The starting design was a nanobody modelled against a response regulator receiver protein from Desulfuromonadia.

Target: MMEMSISTPRSEGTTFAIYLPSVGEKSIAQSTYKETMVTGKQKNGYILVMDDEAFIRDLSIEMLGFLGYRVKTCIDGKEAVDLYKAAKVEGNPFSSVIMDLTIPGGMGGKEAAQLILAFDPAARLIVSSGYSADPAMDDYESHGFCAAVVKPYKVEELAKVL

Starting nanobody: QVQLVESGGGSVQAGGSLRLSCVASGDIDSVDYMGWFRQAPGKEREGVAALMTDSDFKYYADSVKGRFTVSLDNAKNTVYLQMNSLKPEDTALYYCAAIGSGGSGSSPHKMEYYWGQGTQVTVSA

Here is the predicted structure of the unmutated complex.
Amino acid sequence: MMEMSISTPRSEGTTFAIYLPSVGEKSIAQSTYKETMVTGKQKNGYILVMDDEAFIRDLSIEMLGFLGYRVKTCIDGKEAVDLYKAAKVEGNPFSSVIMDLTIPGGMGGKEAAQLILAFDPAARLIVSSGYSADPAMDDYESHGFCAAVVKPYKVEELAKVL
Amino acid sequence: QVQLVESGGGSVQAGGSLRLSCVASGDIDSVDYMGWFRQAPGKEREGVAALMTDSDFKYYADSVKGRFTVSLDNAKNTVYLQMNSLKPEDTALYYCAAIGSGGSGSSPHKMEYYWGQGTQVTVSA
């Protein structure tokens, strides 16, 4: 029971738990694909990616999986906040969150970041944008982000910030 | 501006093969990914396969993994899609795409997509 037998408060909602996640080929082309799928098993952490573009979400799953991360995706900031909180409460927290700066018709990365940080001041939040000269990409720390990446993602740039 | 011209579409029976080609010209130094999207009638355009222009990383949609291969000939600025073991579900208008970080007039804070005119692939049962 990692969830605090001493702090099992009868009325409390918040339980702090330290969860340390951790705890077959055909051809060369098929072998490479299956090895990527097999090596996509969790080793490096759990990443949440928020982006309204299906291509970016699908690319992120493939690329981060190749880098050894488990990945969850979502389409806007409200979903990101809800997923972040749920994962933390369930003892399977995200190690980092990559959030698109702007979401048409929905909550973007700046607002989502503030809500997540109000819940968990230790969250590692990374802002993404399709434009490197975006002011938020230059001043990301003032909005609570610890790093910035430009879309479309490159393997080396994602590895560098994660 | 990037200009993209596709060729190689056509009609085949299920189990057949086709090879699509896309020649890129213009300001291609700013392009980070090249690849293929498709749109079936009544559906949204979806990514099929793409590659980073400066590395060996390639992306494939789950529905085409093991059947399709994307490749780039840098000398000809041409991206190819080899489509094997074709299924009726692969019937769609296939678009070549070039993708880079943005700053364009339509969405200055979003990625920049350049599209070809599309080439039809029809796979009969």

Numbering runs sequentially along each chain and follows no antibody scheme. All structures and binding effects described here were computed, and none was measured.

The nanobody's CDR2, with help from CDR1 and the framework, covered the target helix bearing Phe55, Leu59, Glu62 and Met63. Binder Asp32 and Asp54 formed salt bridges with target Lys154, while CDR3 reached the target loops around Glu53, Gly130 and Pro152. Each design was made from the best one so far, called the parent, and compared with it.

The first mutation, Phe57→Val, replaced a CDR2 ring that lay against target Leu59, Met63 and Val155. The design was predicted to bind more weakly. Valine touched target Glu62 and Phe66 instead, and binder Lys65 lost its salt bridge to Glu62. The short side chain probably could not fill the hydrophobic patch.

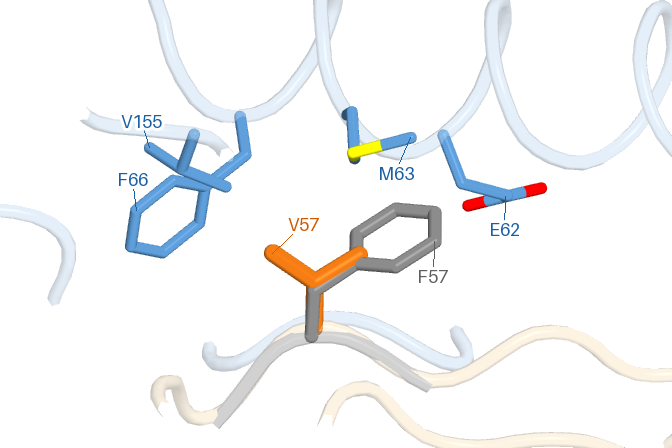
Phe57→Val near target Glu62, Met63, Phe66 and Val155, with the old side chain gray, the new one orange and target residues blue. Each close-up shows one of several predicted models, with close polar atoms joined by dashes; the text goes by what most predictions agree on, which may be fewer bonds.

Met52→Ile/Gly103→Phe/His109→Gly/Tyr113→Ser came next. Met52 had rested on target Lys154 and Gly103 had grazed Tyr131, while His109 hydrogen-bonded to target Gly130 and Asp134, and Tyr113 to Glu53. This design ranked far worse, and no reliable pose emerged. Removing the histidine and tyrosine side chains may have cost important anchors, though no single mutation could be blamed.

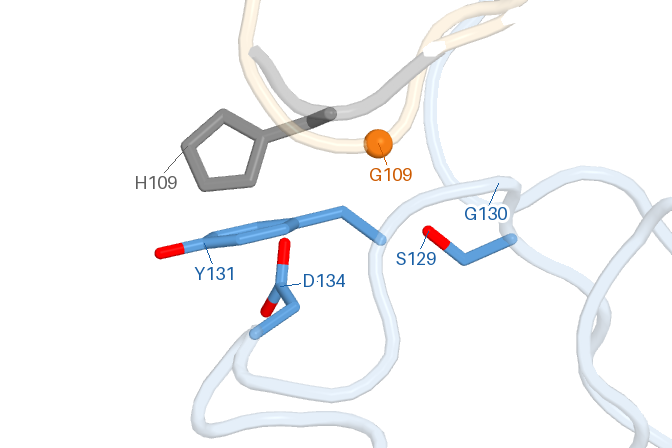
His109→Gly beside target Gly130, Tyr131 and Asp134.

Phe57→Met put a flexible chain in place of the ring on target Leu59, Met63 and Val155. It was expected to be a much weaker binder and could not be placed with confidence. Together with the valine result, this suggested that the patch needed the shape of phenylalanine as well as its hydrophobicity.

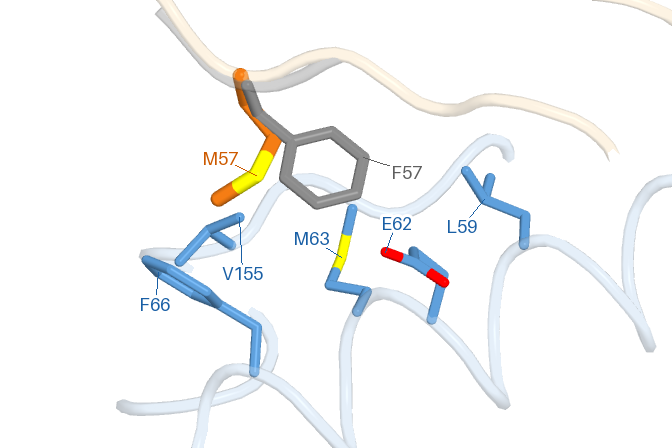
Phe57→Met overlaid on the parent's pose, near target Leu59, Met63 and Val155.

Lys110→His altered a CDR3 residue that formed salt bridges with target Asp52 and Asp100 and bonded to the Thr102 backbone, while lying close to the positive Lys151. The design was predicted to bind more tightly and became the parent. Histidine only brushed target Pro104 and Gly130. Repulsion from Lys151 and the cost of stripping water from a charged group may have outweighed the salt bridges.

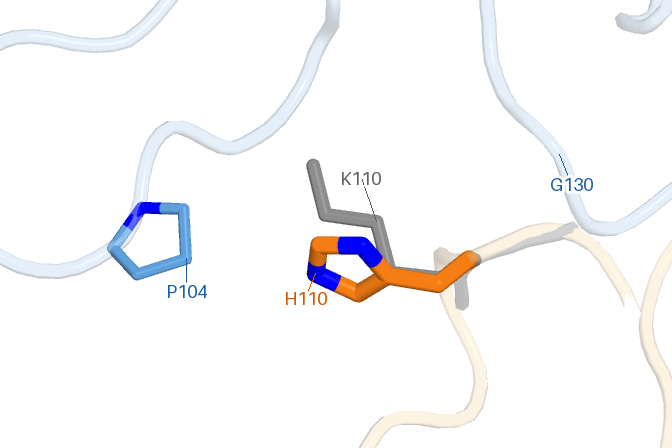
Lys110→His near target Pro104 and Gly130.

In Tyr33→Phe/Tyr59→Arg/Ser101→Arg/Gly102→Ala, Tyr33 had touched target Leu59 and Pro152 and bonded to the Tyr153 backbone, and Tyr59 had covered the helix from Phe55 to Glu62. Ser101 had skimmed the target around Lys151, and Gly102 had paired with the Gly130 backbone. By the model, the design was far less likely to bind, with no dependable pose. The missing Tyr33 hydroxyl and the bulky, charged arginines were all plausible causes.

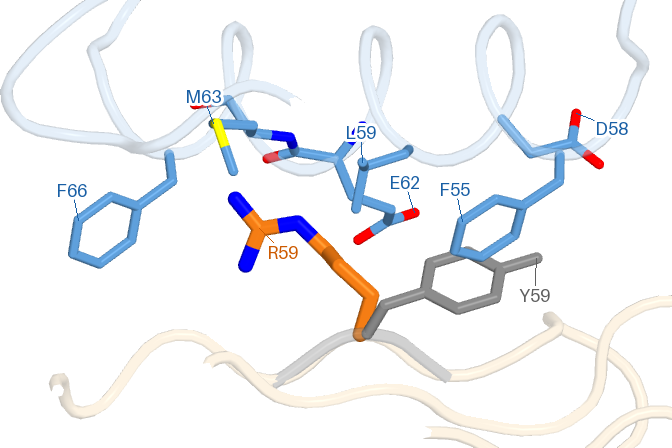
Tyr59→Arg overlaid on the parent's pose, near target Phe55, Asp58, Leu59 and Glu62.

Pro108→Leu changed a CDR3 residue in faint contact with target Tyr131. The mutation was predicted to be neutral and was not kept. Leucine settled against Tyr131, and binder Ser101 gained a hydrogen bond to the target's Lys151 backbone, but these additions brought no clear advantage.

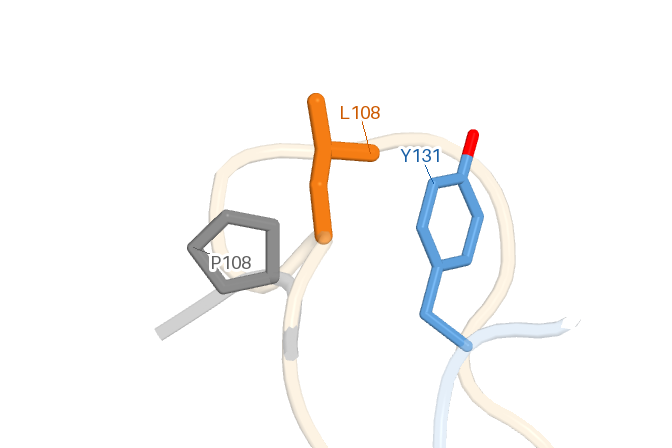
Pro108→Leu beside target Tyr131.

Gly100→Ala/Ser101→Val/Gly102→Phe/Gly103→Asp rewrote a run of small CDR3 residues. They had lightly touched the target around Tyr131 and Pro152, with Gly102 bonded to the Gly130 backbone. The combination was predicted to be strongly deleterious, and its placement was uncertain. Larger side chains may have crowded the loop or restricted its backbone.

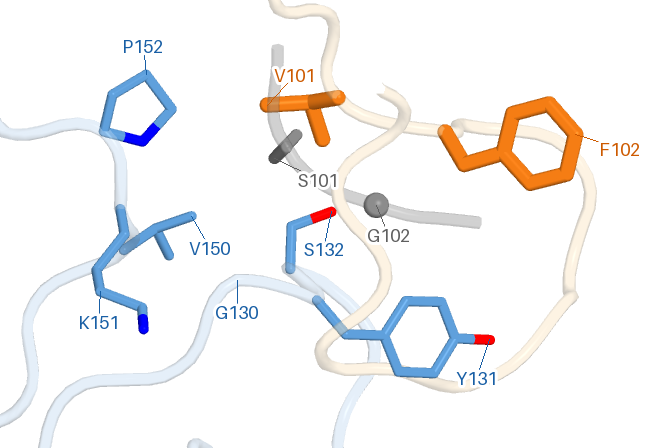
Ser101→Val/Gly102→Phe overlaid on the parent's pose, near target Gly130, Tyr131, Lys151 and Pro152.

Tyr33→Ser/Gly100→Lys/Pro108→Ile/His109→Glu replaced the ring on target Leu59 and Pro152, light contacts with Pro152 and Tyr131, and the histidine that met Thr102, Gly130 and Asp134. Predicted binding was far weaker, and the model found no convincing pose. Serine could have left a gap, and glutamate could have been repelled by target Asp134.

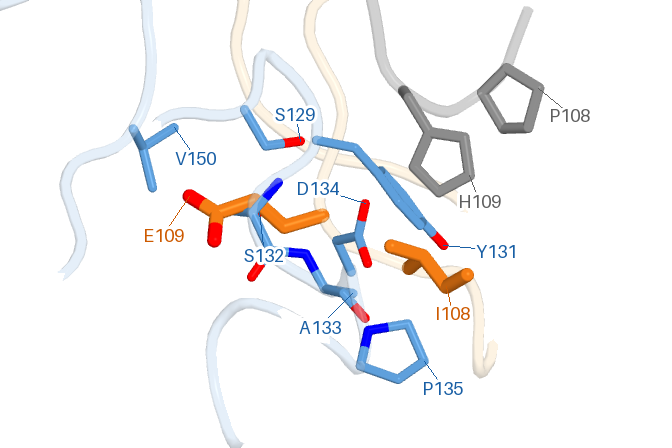
His109→Glu/Pro108→Ile overlaid on the parent's pose, near target Tyr131, Ser132 and Asp134.

Phe57→Trp/Tyr59→Phe/Gly103→Asp/His110→Gln changed both CDR2 rings on the target helix, along with residues that grazed target Tyr131, Pro104 and Gly130. The design ranked far worse. The pose moved: tryptophan met target Phe66 and Val155 but left Leu59 and Met63, while the new phenylalanine left Phe55 and Asp58 and reached Met4. Binder Lys65 also lost its salt bridge. The altered rings probably fitted the helix less well, although the CDR3 mutations may have contributed.

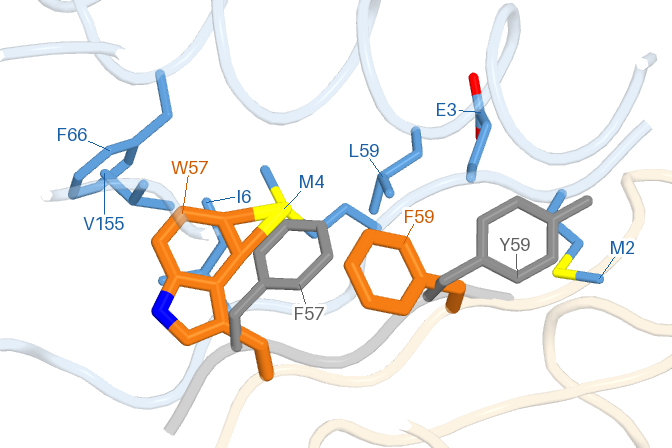
Phe57→Trp/Tyr59→Phe near target Met4, Leu59, Phe66 and Val155.

Tyr113→Asn shortened the CDR3 residue that lay against target Glu53 and hydrogen-bonded to it. A much weaker binder was expected, and no trustworthy pose was found. Asparagine can donate a hydrogen bond, but it probably lacked the reach and surface of tyrosine.

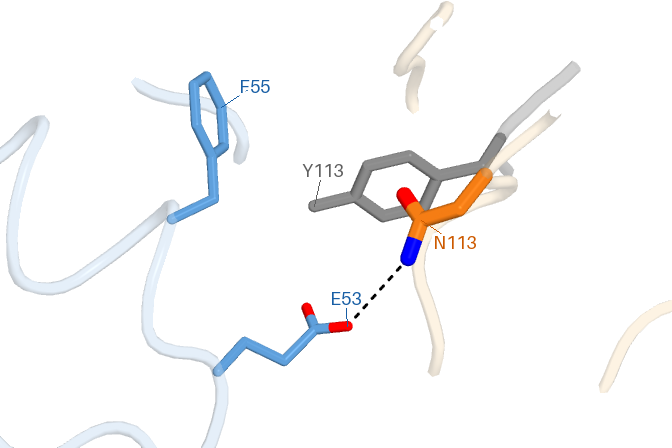
Tyr113→Asn near target Glu53 and Phe55.

In Gly100→Arg/Met111→Pro, the glycine had just reached target Pro152, and the methionine had nestled against Ile56, Lys151 and Pro152. The pair was predicted to be beneficial and was carried forward. Each new residue kept its predecessor's partners, but the pose shifted. Binder Pro108 gained a backbone bond to target Gly130, and His109 gave up Asp134 for contact with Pro104 and a backbone bond to Lys151. Proline may have stiffened CDR3 in a favorable shape, though its effect was not separated from that of arginine.

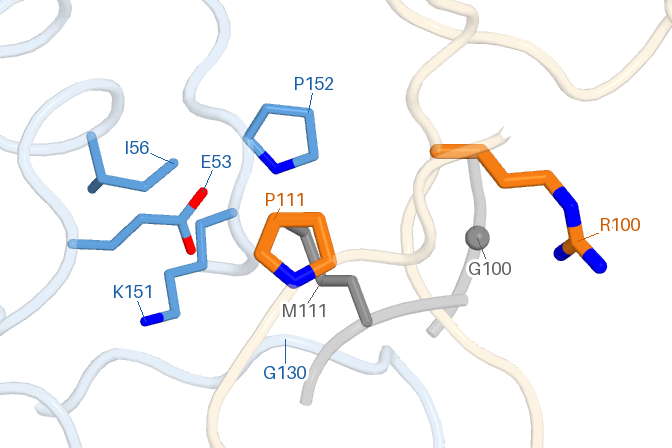
Met111→Pro/Gly100→Arg near target Ile56, Lys151 and Pro152.

Pro108→His/Tyr113→Ser replaced a proline that now met target Gly130 and Tyr131, and a tyrosine that now touched Phe55 as well as Glu53. The design was predicted to bind much more weakly and had no settled pose. Loss of the tyrosine was the likelier cause, given the result with asparagine.

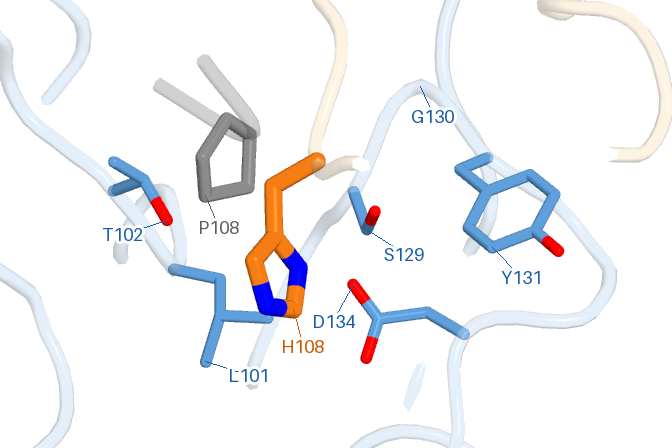
Pro108→His near target Thr102, Gly130 and Tyr131.

Lys58→Asn/His110→Tyr combined a CDR2 position lacking any consistent target contact with a histidine that had come to rest on target Glu53. It ranked far worse. Tyrosine hydrogen-bonded to target Asp52, but the pose moved, and CDR3 lost Pro108's bond to Gly130 and contacts with target Pro104 and Ile56. Asparagine stayed clear of the target, so the larger ring may have been what displaced the loop.

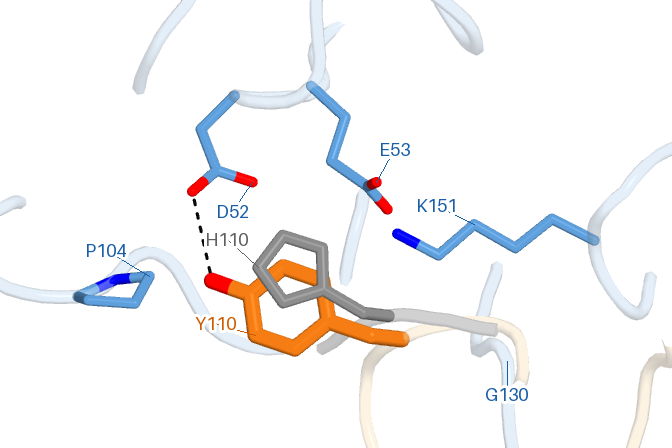
His110→Tyr near target Asp52, Glu53 and Pro104.

In Met52→Glu/Thr53→Val/Asp56→Pro/Pro108→Ser, Met52 had leaned on target Lys154 and Pro108 had met Gly130 and Tyr131, while Thr53 and Asp56 had no lasting partners. This design was expected to be a stronger binder and became the parent. Glutamate stayed against Lys154 and added a hydrogen bond to the target's Val155 backbone, although binder Asp54 lost its salt bridge. Serine made only light contact, Val53 and Pro56 stayed off the target, and binder His109 regained target Thr102. An acid probably suited the lysine and the nearby backbone amide, but any of the mutations could have helped.

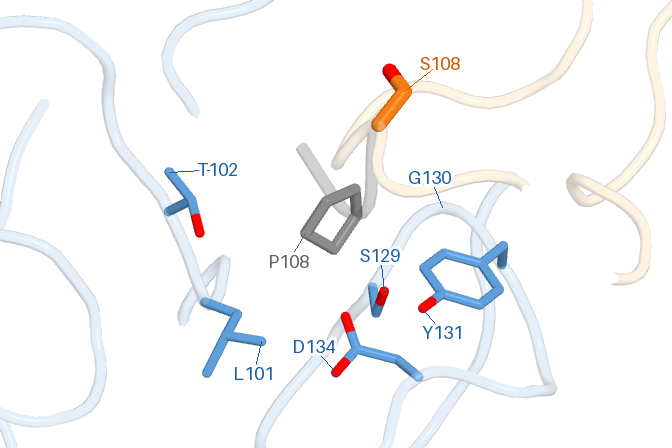
Pro108→Ser near target Thr102, Gly130 and Tyr131.

Glu52→Tyr/Arg100→Ile/Gly102→Val/Tyr113→Arg replaced that glutamate, the arginine near target Pro152, the glycine paired with Gly130 and the tyrosine on Glu53 and Phe55. The model judged it far less likely to bind and gave no reliable pose. Several hydrogen bonds were put at risk together, so the cause remained unresolved.

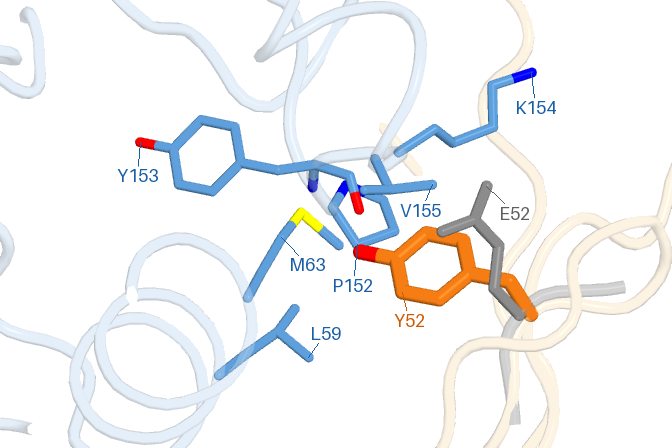
Glu52→Tyr overlaid on the parent's pose, near target Tyr153, Lys154 and Val155.

Tyr113→His put a smaller polar ring in place of the one touching target Glu53 and Phe55. The mutation was predicted to be deleterious. Histidine kept the hydrogen bond to Glu53 but no longer lay closely against either residue, which suggested that the bond alone was insufficient.

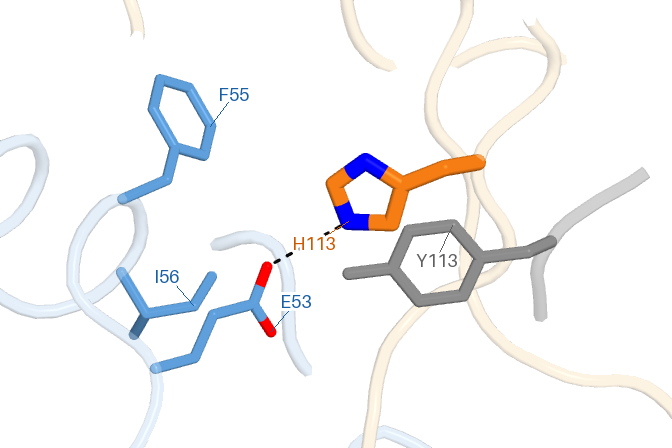
Tyr113→His near target Glu53, Phe55 and Ile56.

Tyr113→Phe removed only the hydroxyl that bonded to target Glu53. This design was also predicted to bind more weakly. The ring stayed on Phe55 but lost Glu53. Tyrosine therefore seemed to be favored because it supplied both a broad aromatic face and a hydrogen-bond donor.

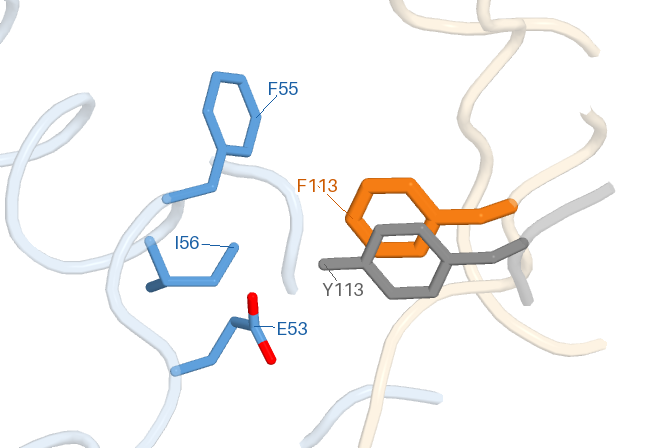
Tyr113→Phe near target Glu53, Phe55 and Ile56.

Gly102→Pro/Pro111→Val changed the glycine bonded to the target's Gly130 backbone and the proline against Lys151 and Pro152. The design ranked worse. Pro102 touched Gly130 without the hydrogen bond, consistent with proline's lack of an amide hydrogen. Valine kept the old partners, but binder His109 lost its bond to Lys151 and Tyr113 left target Phe55. New contacts, including a bond from binder Ser101 to Lys151, apparently did not compensate.

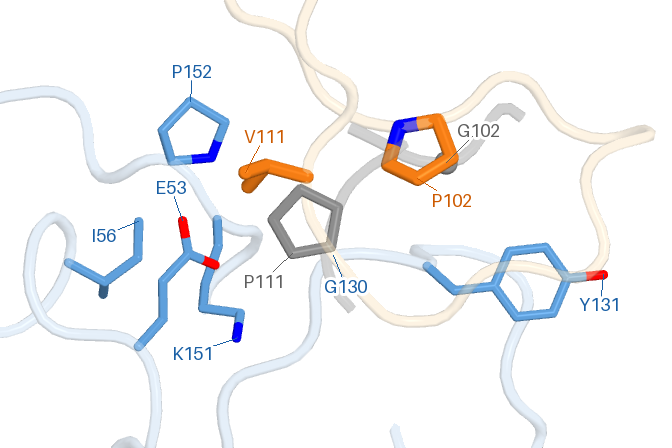
Pro111→Val/Gly102→Pro near target Gly130, Lys151 and Pro152.

The best design overall carried Met52→Glu/Thr53→Val/Asp56→Pro/Gly100→Arg/Pro108→Ser/Lys110→His/Met111→Pro. It ranked far better than the start, and its interface was predicted with confidence.

Final nanobody: QVQLVESGGGSVQAGGSLRLSCVASGDIDSVDYMGWFRQAPGKEREGVAALEVDSPFKYYADSVKGRFTVSLDNAKNTVYLQMNSLKPEDTALYYCAAIRSGGSGSSSHHPEYYWGQGTQVTVSA

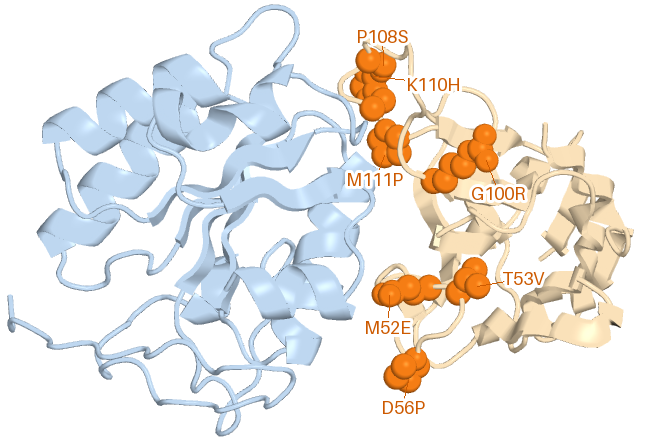
The final complex, with the target pale blue, the binder pale orange and side chains that differ from the start shown as orange spheres.

The predictions favored aromatic cover for the target's helical face and its surroundings. Binder Phe57 suited the patch formed by target Leu59, Met63 and Val155 better than valine or methionine did. Tyr113 served target Phe55 with its ring and Glu53 with its hydroxyl, and every replacement ranked worse. Binder Tyr33 and Tyr59 also covered target Leu59, though they were changed only in combinations. Beside target Lys154 and Val155, the best design placed the acids Asp32 and Glu52.

Along the target's Gly130 and Lys151, the predictions favored a CDR3 that made backbone hydrogen bonds through Gly102 and His109, with Pro111 against target Pro152. At binder position 110, histidine was preferred to lysine despite the nearby target acids. The changes to avoid were shrinking the rings at binder positions 57 and 113 and, on the less direct evidence of combined mutations, replacing Gly102 or putting tyrosine at 110.